Engineer: The target is Cse2/CasB, a type I-E CRISPR-associated protein from Streptomyces, and the site spans several of its helices and loops.

Target sequence: MRVVRRACSTPAGRSDLRRGLNIVLADLEHPTGDAGESRWPLYTHLMAAGYQPPATANAELPRLLVAALYATHDAPNPRTFETTGAAPEAPFKPWHNLGWSFATACHRGVMTRDNATGTLGYLAELDQTTLQREIPAVVERLRSAKVRIIWPLLLKDLLRWPHQPAQVRLDWARSFHSTDSEETVK

Starting minibinder, 87 residues: SILLKEVKKLIKQAKELVKQAKNNPELKKEAEELLKEAEELYEQVKADPNADKPKIDNKKDLFEDDPELKFDIVEARIDELKAMLAN

Analyst: All structures and effects here come from comparing computed models of the interface, not from measurement.

Engineer: Should alanine in place of the binder's Phe71 go into affinity maturation?

Analyst: Optional; predicted binding seems unaffected. Phe71, in helix 3, rests against target Arg2, which alanine only grazes. Binder Asp72 gains a salt bridge to that arginine, perhaps compensating. The start remains the running best.

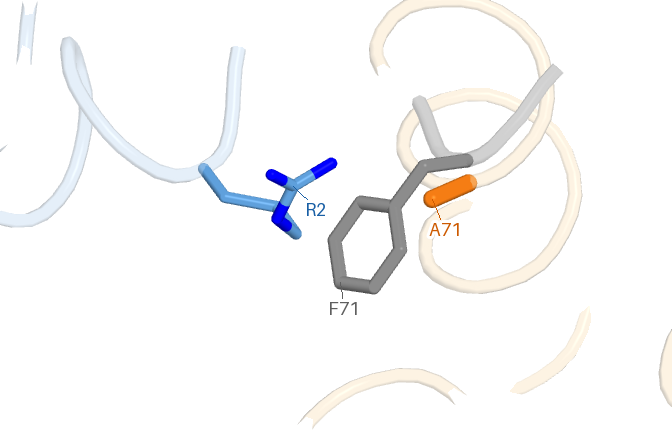
Alanine (orange) in place of Phe71 (gray), with target Arg2 (blue). Dashes in these pictures mark polar contacts in a single prediction; the text counts only contacts that most of the models share.

Engineer: Would isoleucine in place of Leu69, with aspartate in place of Arg77, tighten or loosen the grip?

Analyst: Loosen it greatly, in the prediction. Leu69 contacts target Leu155 and Leu159, while Arg77 lies against target Phe92 and hydrogen-bonds to its backbone. The new design cannot be placed reliably, and neither change can be blamed alone.

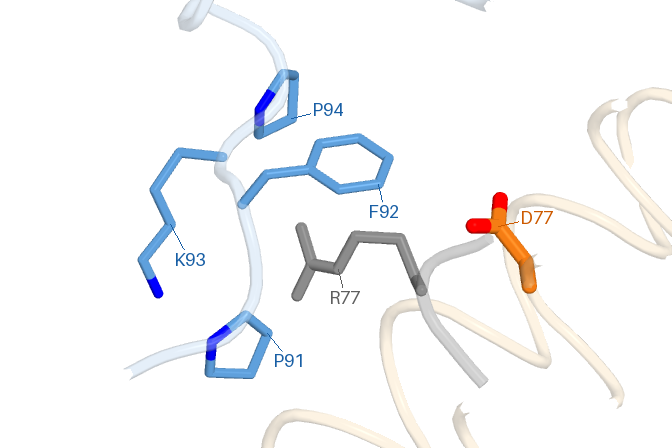
Aspartate in place of Arg77, overlaid on the earlier pose, with target Phe92 and Lys93.

Engineer: Is the effect of glutamine in place of Asn87 positive, negative, or null?

Analyst: Null for predicted affinity, so it is not kept. The binder's last residue has no stable contact, and the longer amide merely brushes target Ala87.

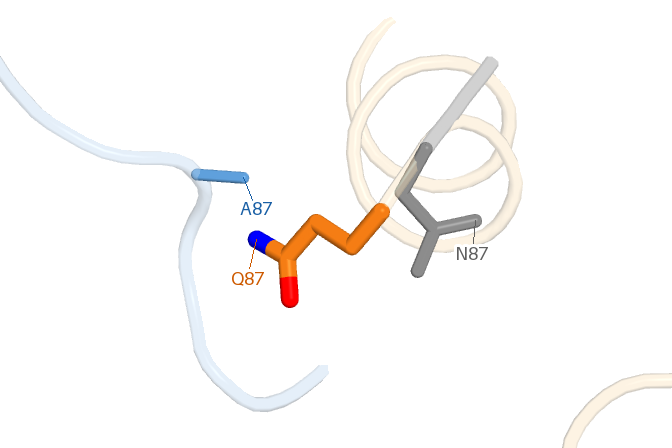
Glutamine in place of Asn87, with target Ala87.

Engineer: Is valine in place of Leu69, with lysine in place of Glu80, deleterious?

Analyst: Yes, severely for modelled binding. No dependable pose emerges. Glu80 forms a salt bridge with target Arg148, which lysine might repel, and valine may fall short of the target's leucines. Either could contribute.

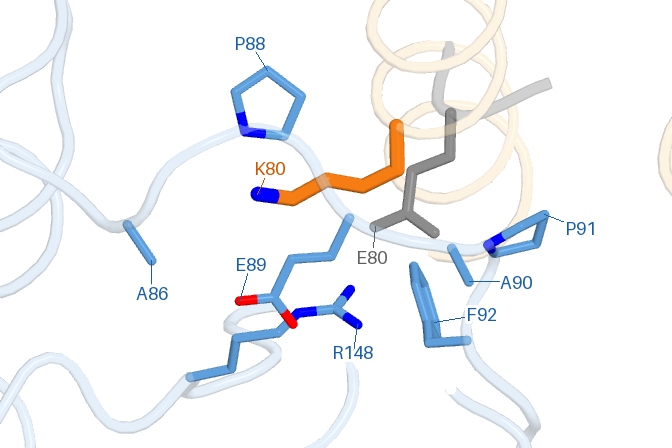
Lysine in place of Glu80, with target Pro91, Phe92 and Arg148.

Engineer: Should valine in place of Phe63 go forward?

Analyst: Yes; it seems to boost predicted binding. This loop phenylalanine touches target Lys156, Arg160 and Gln164, whereas valine settles against Leu159 and Arg160. A compact hydrophobic group may fit better beside that leucine. This becomes the running best.

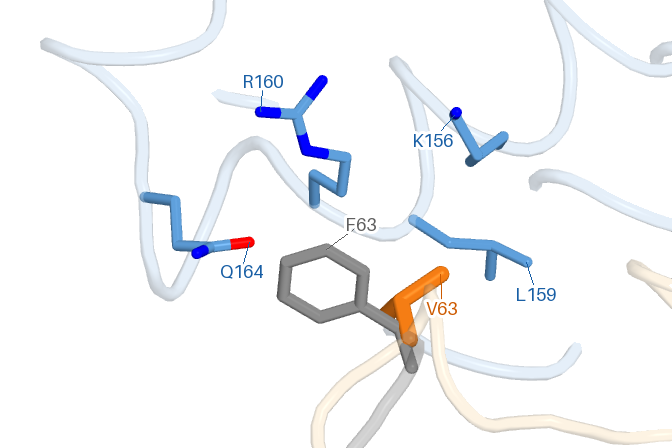
Valine in place of Phe63, with target Lys156, Leu159, Arg160 and Gln164.

Engineer: Would glutamate in place of Val63, with lysine in place of Asp72, tighten or loosen the hold?

Analyst: It is expected to loosen it sharply. Asp72 hydrogen-bonds to the backbone of target Met1 and Arg2, a role lysine probably cannot fill, and glutamate puts charge at a nonpolar contact. Without a trustworthy pose, both explanations are tentative.

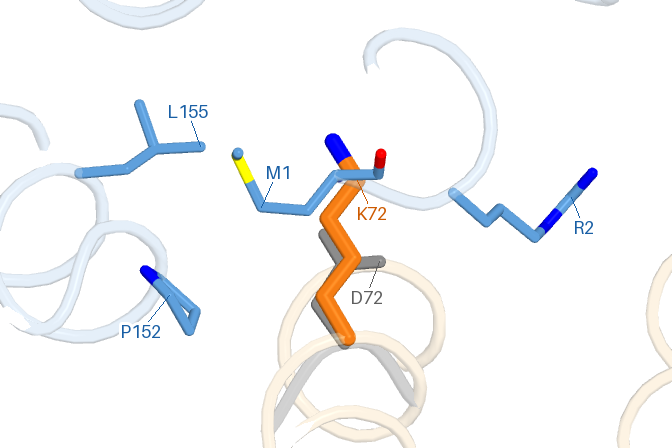
Lysine in place of Asp72, overlaid on the earlier pose, with target Met1 and Arg2.

Engineer: Is asparagine in place of Val63 positive, negative, or null for affinity?

Analyst: Negative, as computed. Asparagine gives up valine's packing against target Leu159 and Arg160 and only skims His163. Its binder neighbours gain contacts, but apparently too little to replace the nonpolar fit.

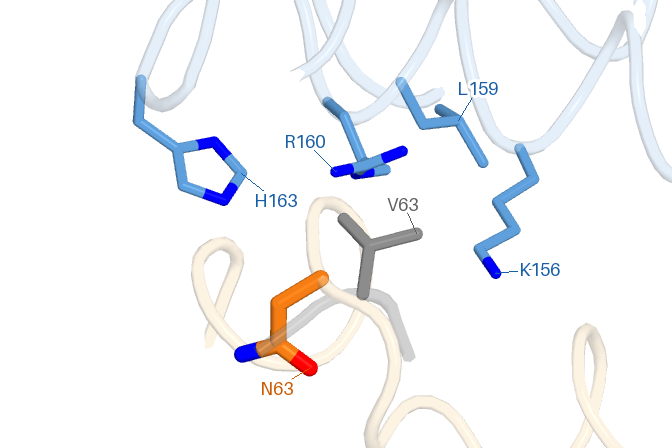
Asparagine in place of Val63, with target Leu159, Arg160 and His163.

Engineer: Does tryptophan in place of Glu75, with phenylalanine in place of Glu80, harm binding?

Analyst: No; the pair is predicted to be advantageous and joins the running best. The glutamates form salt bridges with target Arg5 and Arg148, respectively. Now Trp75 lies against target Arg5, Arg79 and Phe81, and Phe80 against target Pro88, Phe92 and Ile150. Broad aromatic packing seems to outweigh the lost bridges and the lost hydrogen bonds to the target's Phe92 backbone, though each ring's share is unknown.

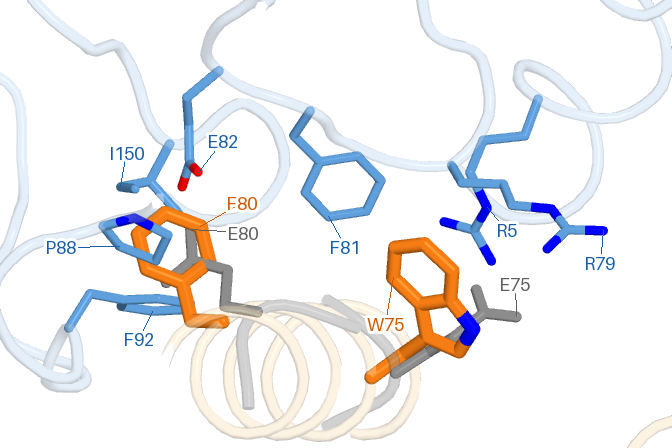
Tryptophan in place of Glu75 and phenylalanine in place of Glu80, with target Arg5, Phe81, Pro88 and Phe92.

Engineer: Should tyrosine in place of Asp57 be included?

Analyst: Yes; modelled binding improves. The loop aspartate scarcely reaches target Ala59 and His163. Tyrosine packs against both and against target Leu159, and hydrogen-bonds to target Arg63, so its ring and polar tip plausibly both help. The running best takes this change.

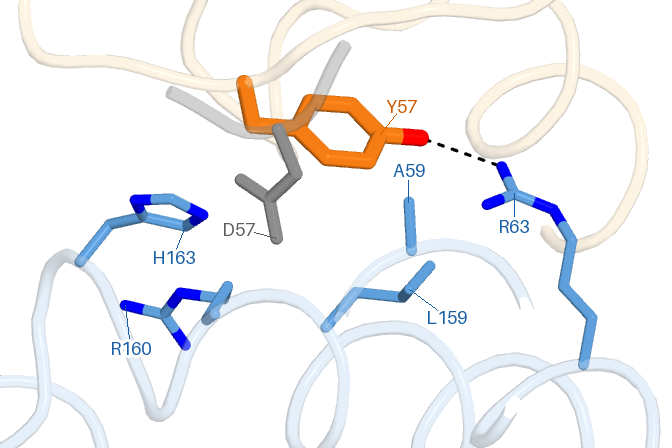
Tyrosine in place of Asp57, with target Ala59, Arg63, Leu159 and His163.

Engineer: Would glutamine in place of Asp72 tighten or loosen the grip?

Analyst: Loosen it greatly, the prediction says. The hydrogen bonds to the backbone of target Met1 and Arg2 disappear, the binder shifts, and its loop loses contacts with target Gln52 and Pro53. A short carboxylate seems to anchor the target's amino end as a longer, neutral amide cannot.

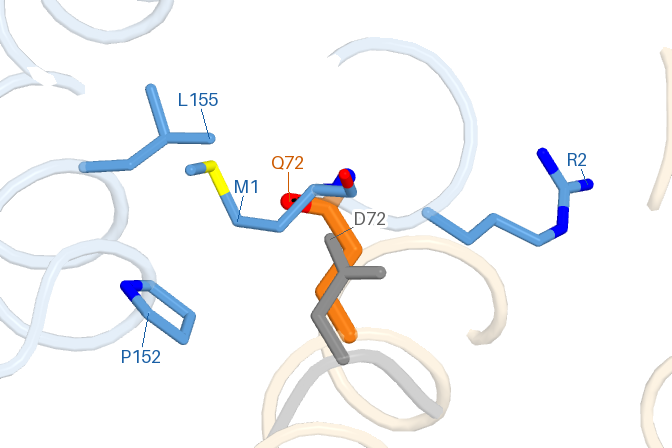
Glutamine in place of Asp72, with target Met1, Arg2, Pro152 and Leu155.

Engineer: Is lysine in place of Asp72, with aspartate in place of Arg77, positive, negative, or null?

Analyst: Strongly negative for expected affinity, with no credible pose. These charge reversals remove the apparent anchor and an arginine lying against target Phe92 and Pro94. Losing Asp72 might suffice, judging by the glutamine design.

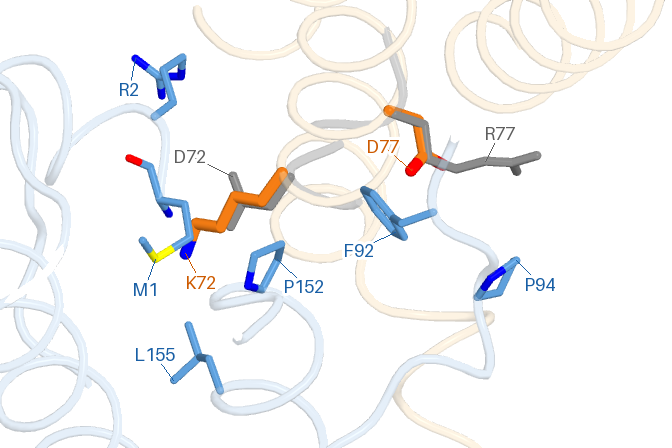
Lysine in place of Asp72 and aspartate in place of Arg77, overlaid on the earlier pose, with target Met1, Arg2, Phe92 and Pro94.

Engineer: Is lysine in place of Leu69 deleterious?

Analyst: Yes, predicted binding is far worse, and the binder's placement becomes uncertain. Leucine meets target Leu155 and Leu159, where burying a charge is probably costly.

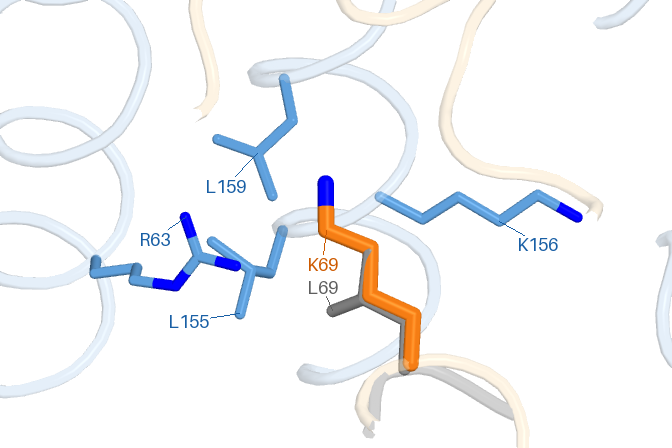
Lysine in place of Leu69, overlaid on the earlier pose, with target Leu155 and Leu159.

Engineer: Should serine in place of the binder's Pro54 go into maturation?

Analyst: Optional; computed binding is about the same, so proline stays. Serine loses the packing against target Gln52, Pro53 and Pro54, but binder Lys55 picks up the last of these, suggesting an adaptable loop.

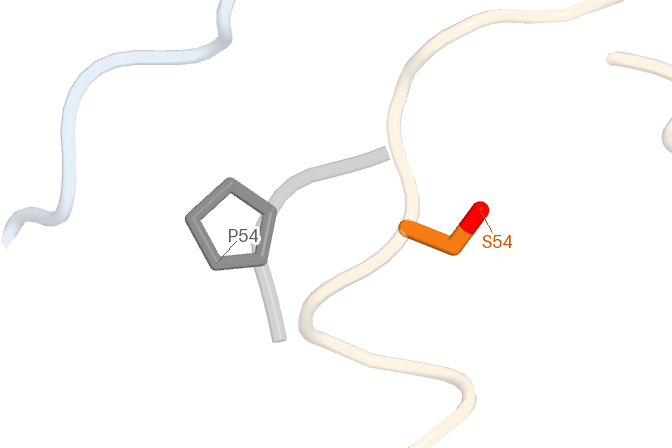
Serine in place of Pro54, with the old binder overlaid on the new pose.

Engineer: Would glutamate in place of Asp66, with leucine in place of Ile73, tighten or loosen the hold?

Analyst: Loosen it by a wide margin, as modelled. Glutamate keeps the salt bridge to target Arg63. Leucine keeps target Leu153 but trades Phe92 for Pro152, and binder Asp72 loses its hydrogen bond to target Arg2. Shape may matter even with chemistry conserved, though the two changes cannot be separated.

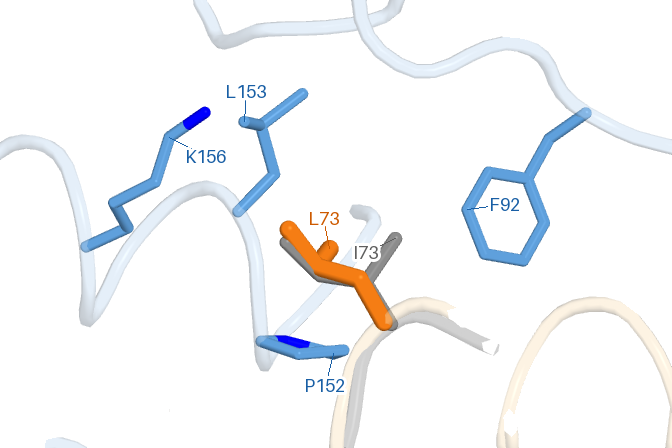
Leucine in place of Ile73, with target Phe92, Pro152 and Leu153.

Engineer: Is leucine in place of Glu6, with aspartate in place of Glu64, positive, negative, or null?

Analyst: Negative for predicted affinity. Leucine touches target Arg2 just as glutamate does. Asp64 keeps the salt bridge to target Arg160 and swaps a hydrogen bond to Gln164 for a bridge to Lys156. Binder Pro54 and Val63 lose some packing while other residues gain some, so the contacts give no clear cause.

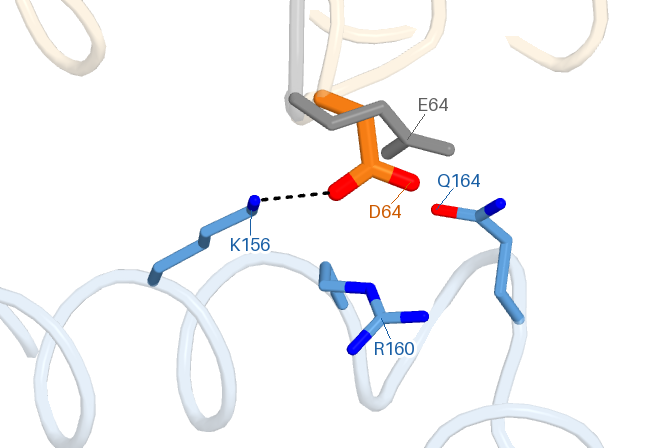
Aspartate in place of Glu64, with target Lys156, Arg160 and Gln164.

Engineer: Is glutamate in place of Asp61 deleterious?

Analyst: No, it is predicted to be neutral, and the running best stands. Neither acid makes lasting contact with the target here.

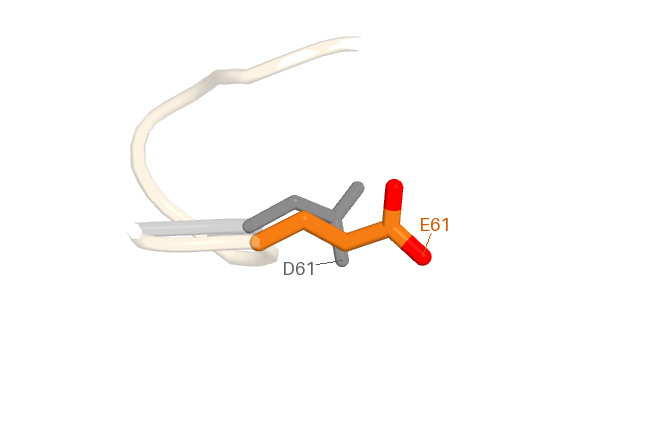
Glutamate in place of Asp61, with no target residue near enough to draw.

Engineer: Should glutamine in place of Val63, with glutamate in place of Phe80, go forward?

Analyst: No; the pair seems to undermine modelled binding badly. Glutamine hydrogen-bonds to the backbone of target Leu159 but loses Lys156. Glutamate restores the bridge to target Arg148 but loses Pro88, and the binder loop lets go of target Gln52 and Pro53. The added polar bonds apparently do not repay the lost packing.

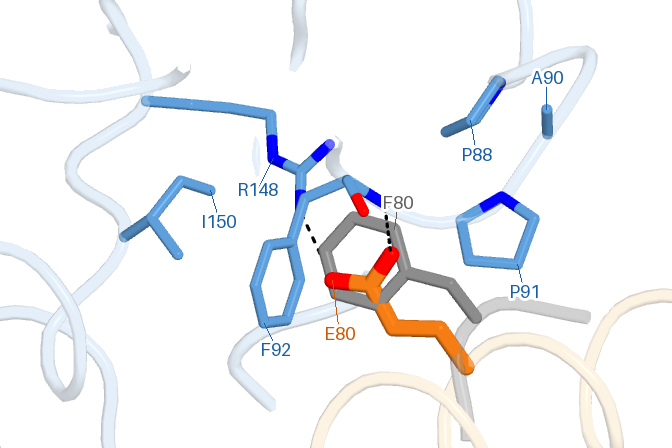
Glutamate in place of Phe80, with target Pro88, Phe92 and Arg148.

Engineer: Which design is best overall?

Analyst: The one carrying Tyr57, Val63, Trp75 and Phe80, which is predicted to bind far better than the start, with a confidently modelled interface.

Its sequence: SILLKEVKKLIKQAKELVKQAKNNPELKKEAEELLKEAEELYEQVKADPNADKPKIYNKKDLVEDDPELKFDIVWARIDFLKAMLAN

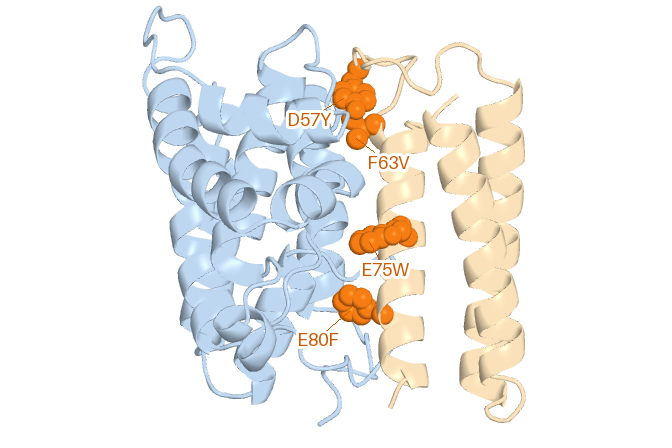
The final complex, with the target pale blue, the binder pale orange and side chains that differ from the start as orange spheres.

Engineer: What does this target want from a binder?

Analyst: In helix 3, the predictions favor aspartate at 72 for the backbone of target Met1 and Arg2, and leucine at 69 for target Leu155 and Leu159. They favor aromatics at 75 and 80, judged as a pair, against target Arg5 and the patch around Pro88 and Phe92. In the preceding binder loop, they favor tyrosine at 57 and a compact hydrophobic residue at 63, both reaching target Leu159.

Binder Asp66, Ile73 and Arg77 seem worth keeping, though the evidence comes only from paired changes, while positions 54, 61, 71 and 87 tolerate the changes tried. The predictions argue against lysine at 69, asparagine at 63 and giving up the aspartate at 72. They also caution against assuming that a salt bridge beats good packing on this arginine-rich surface.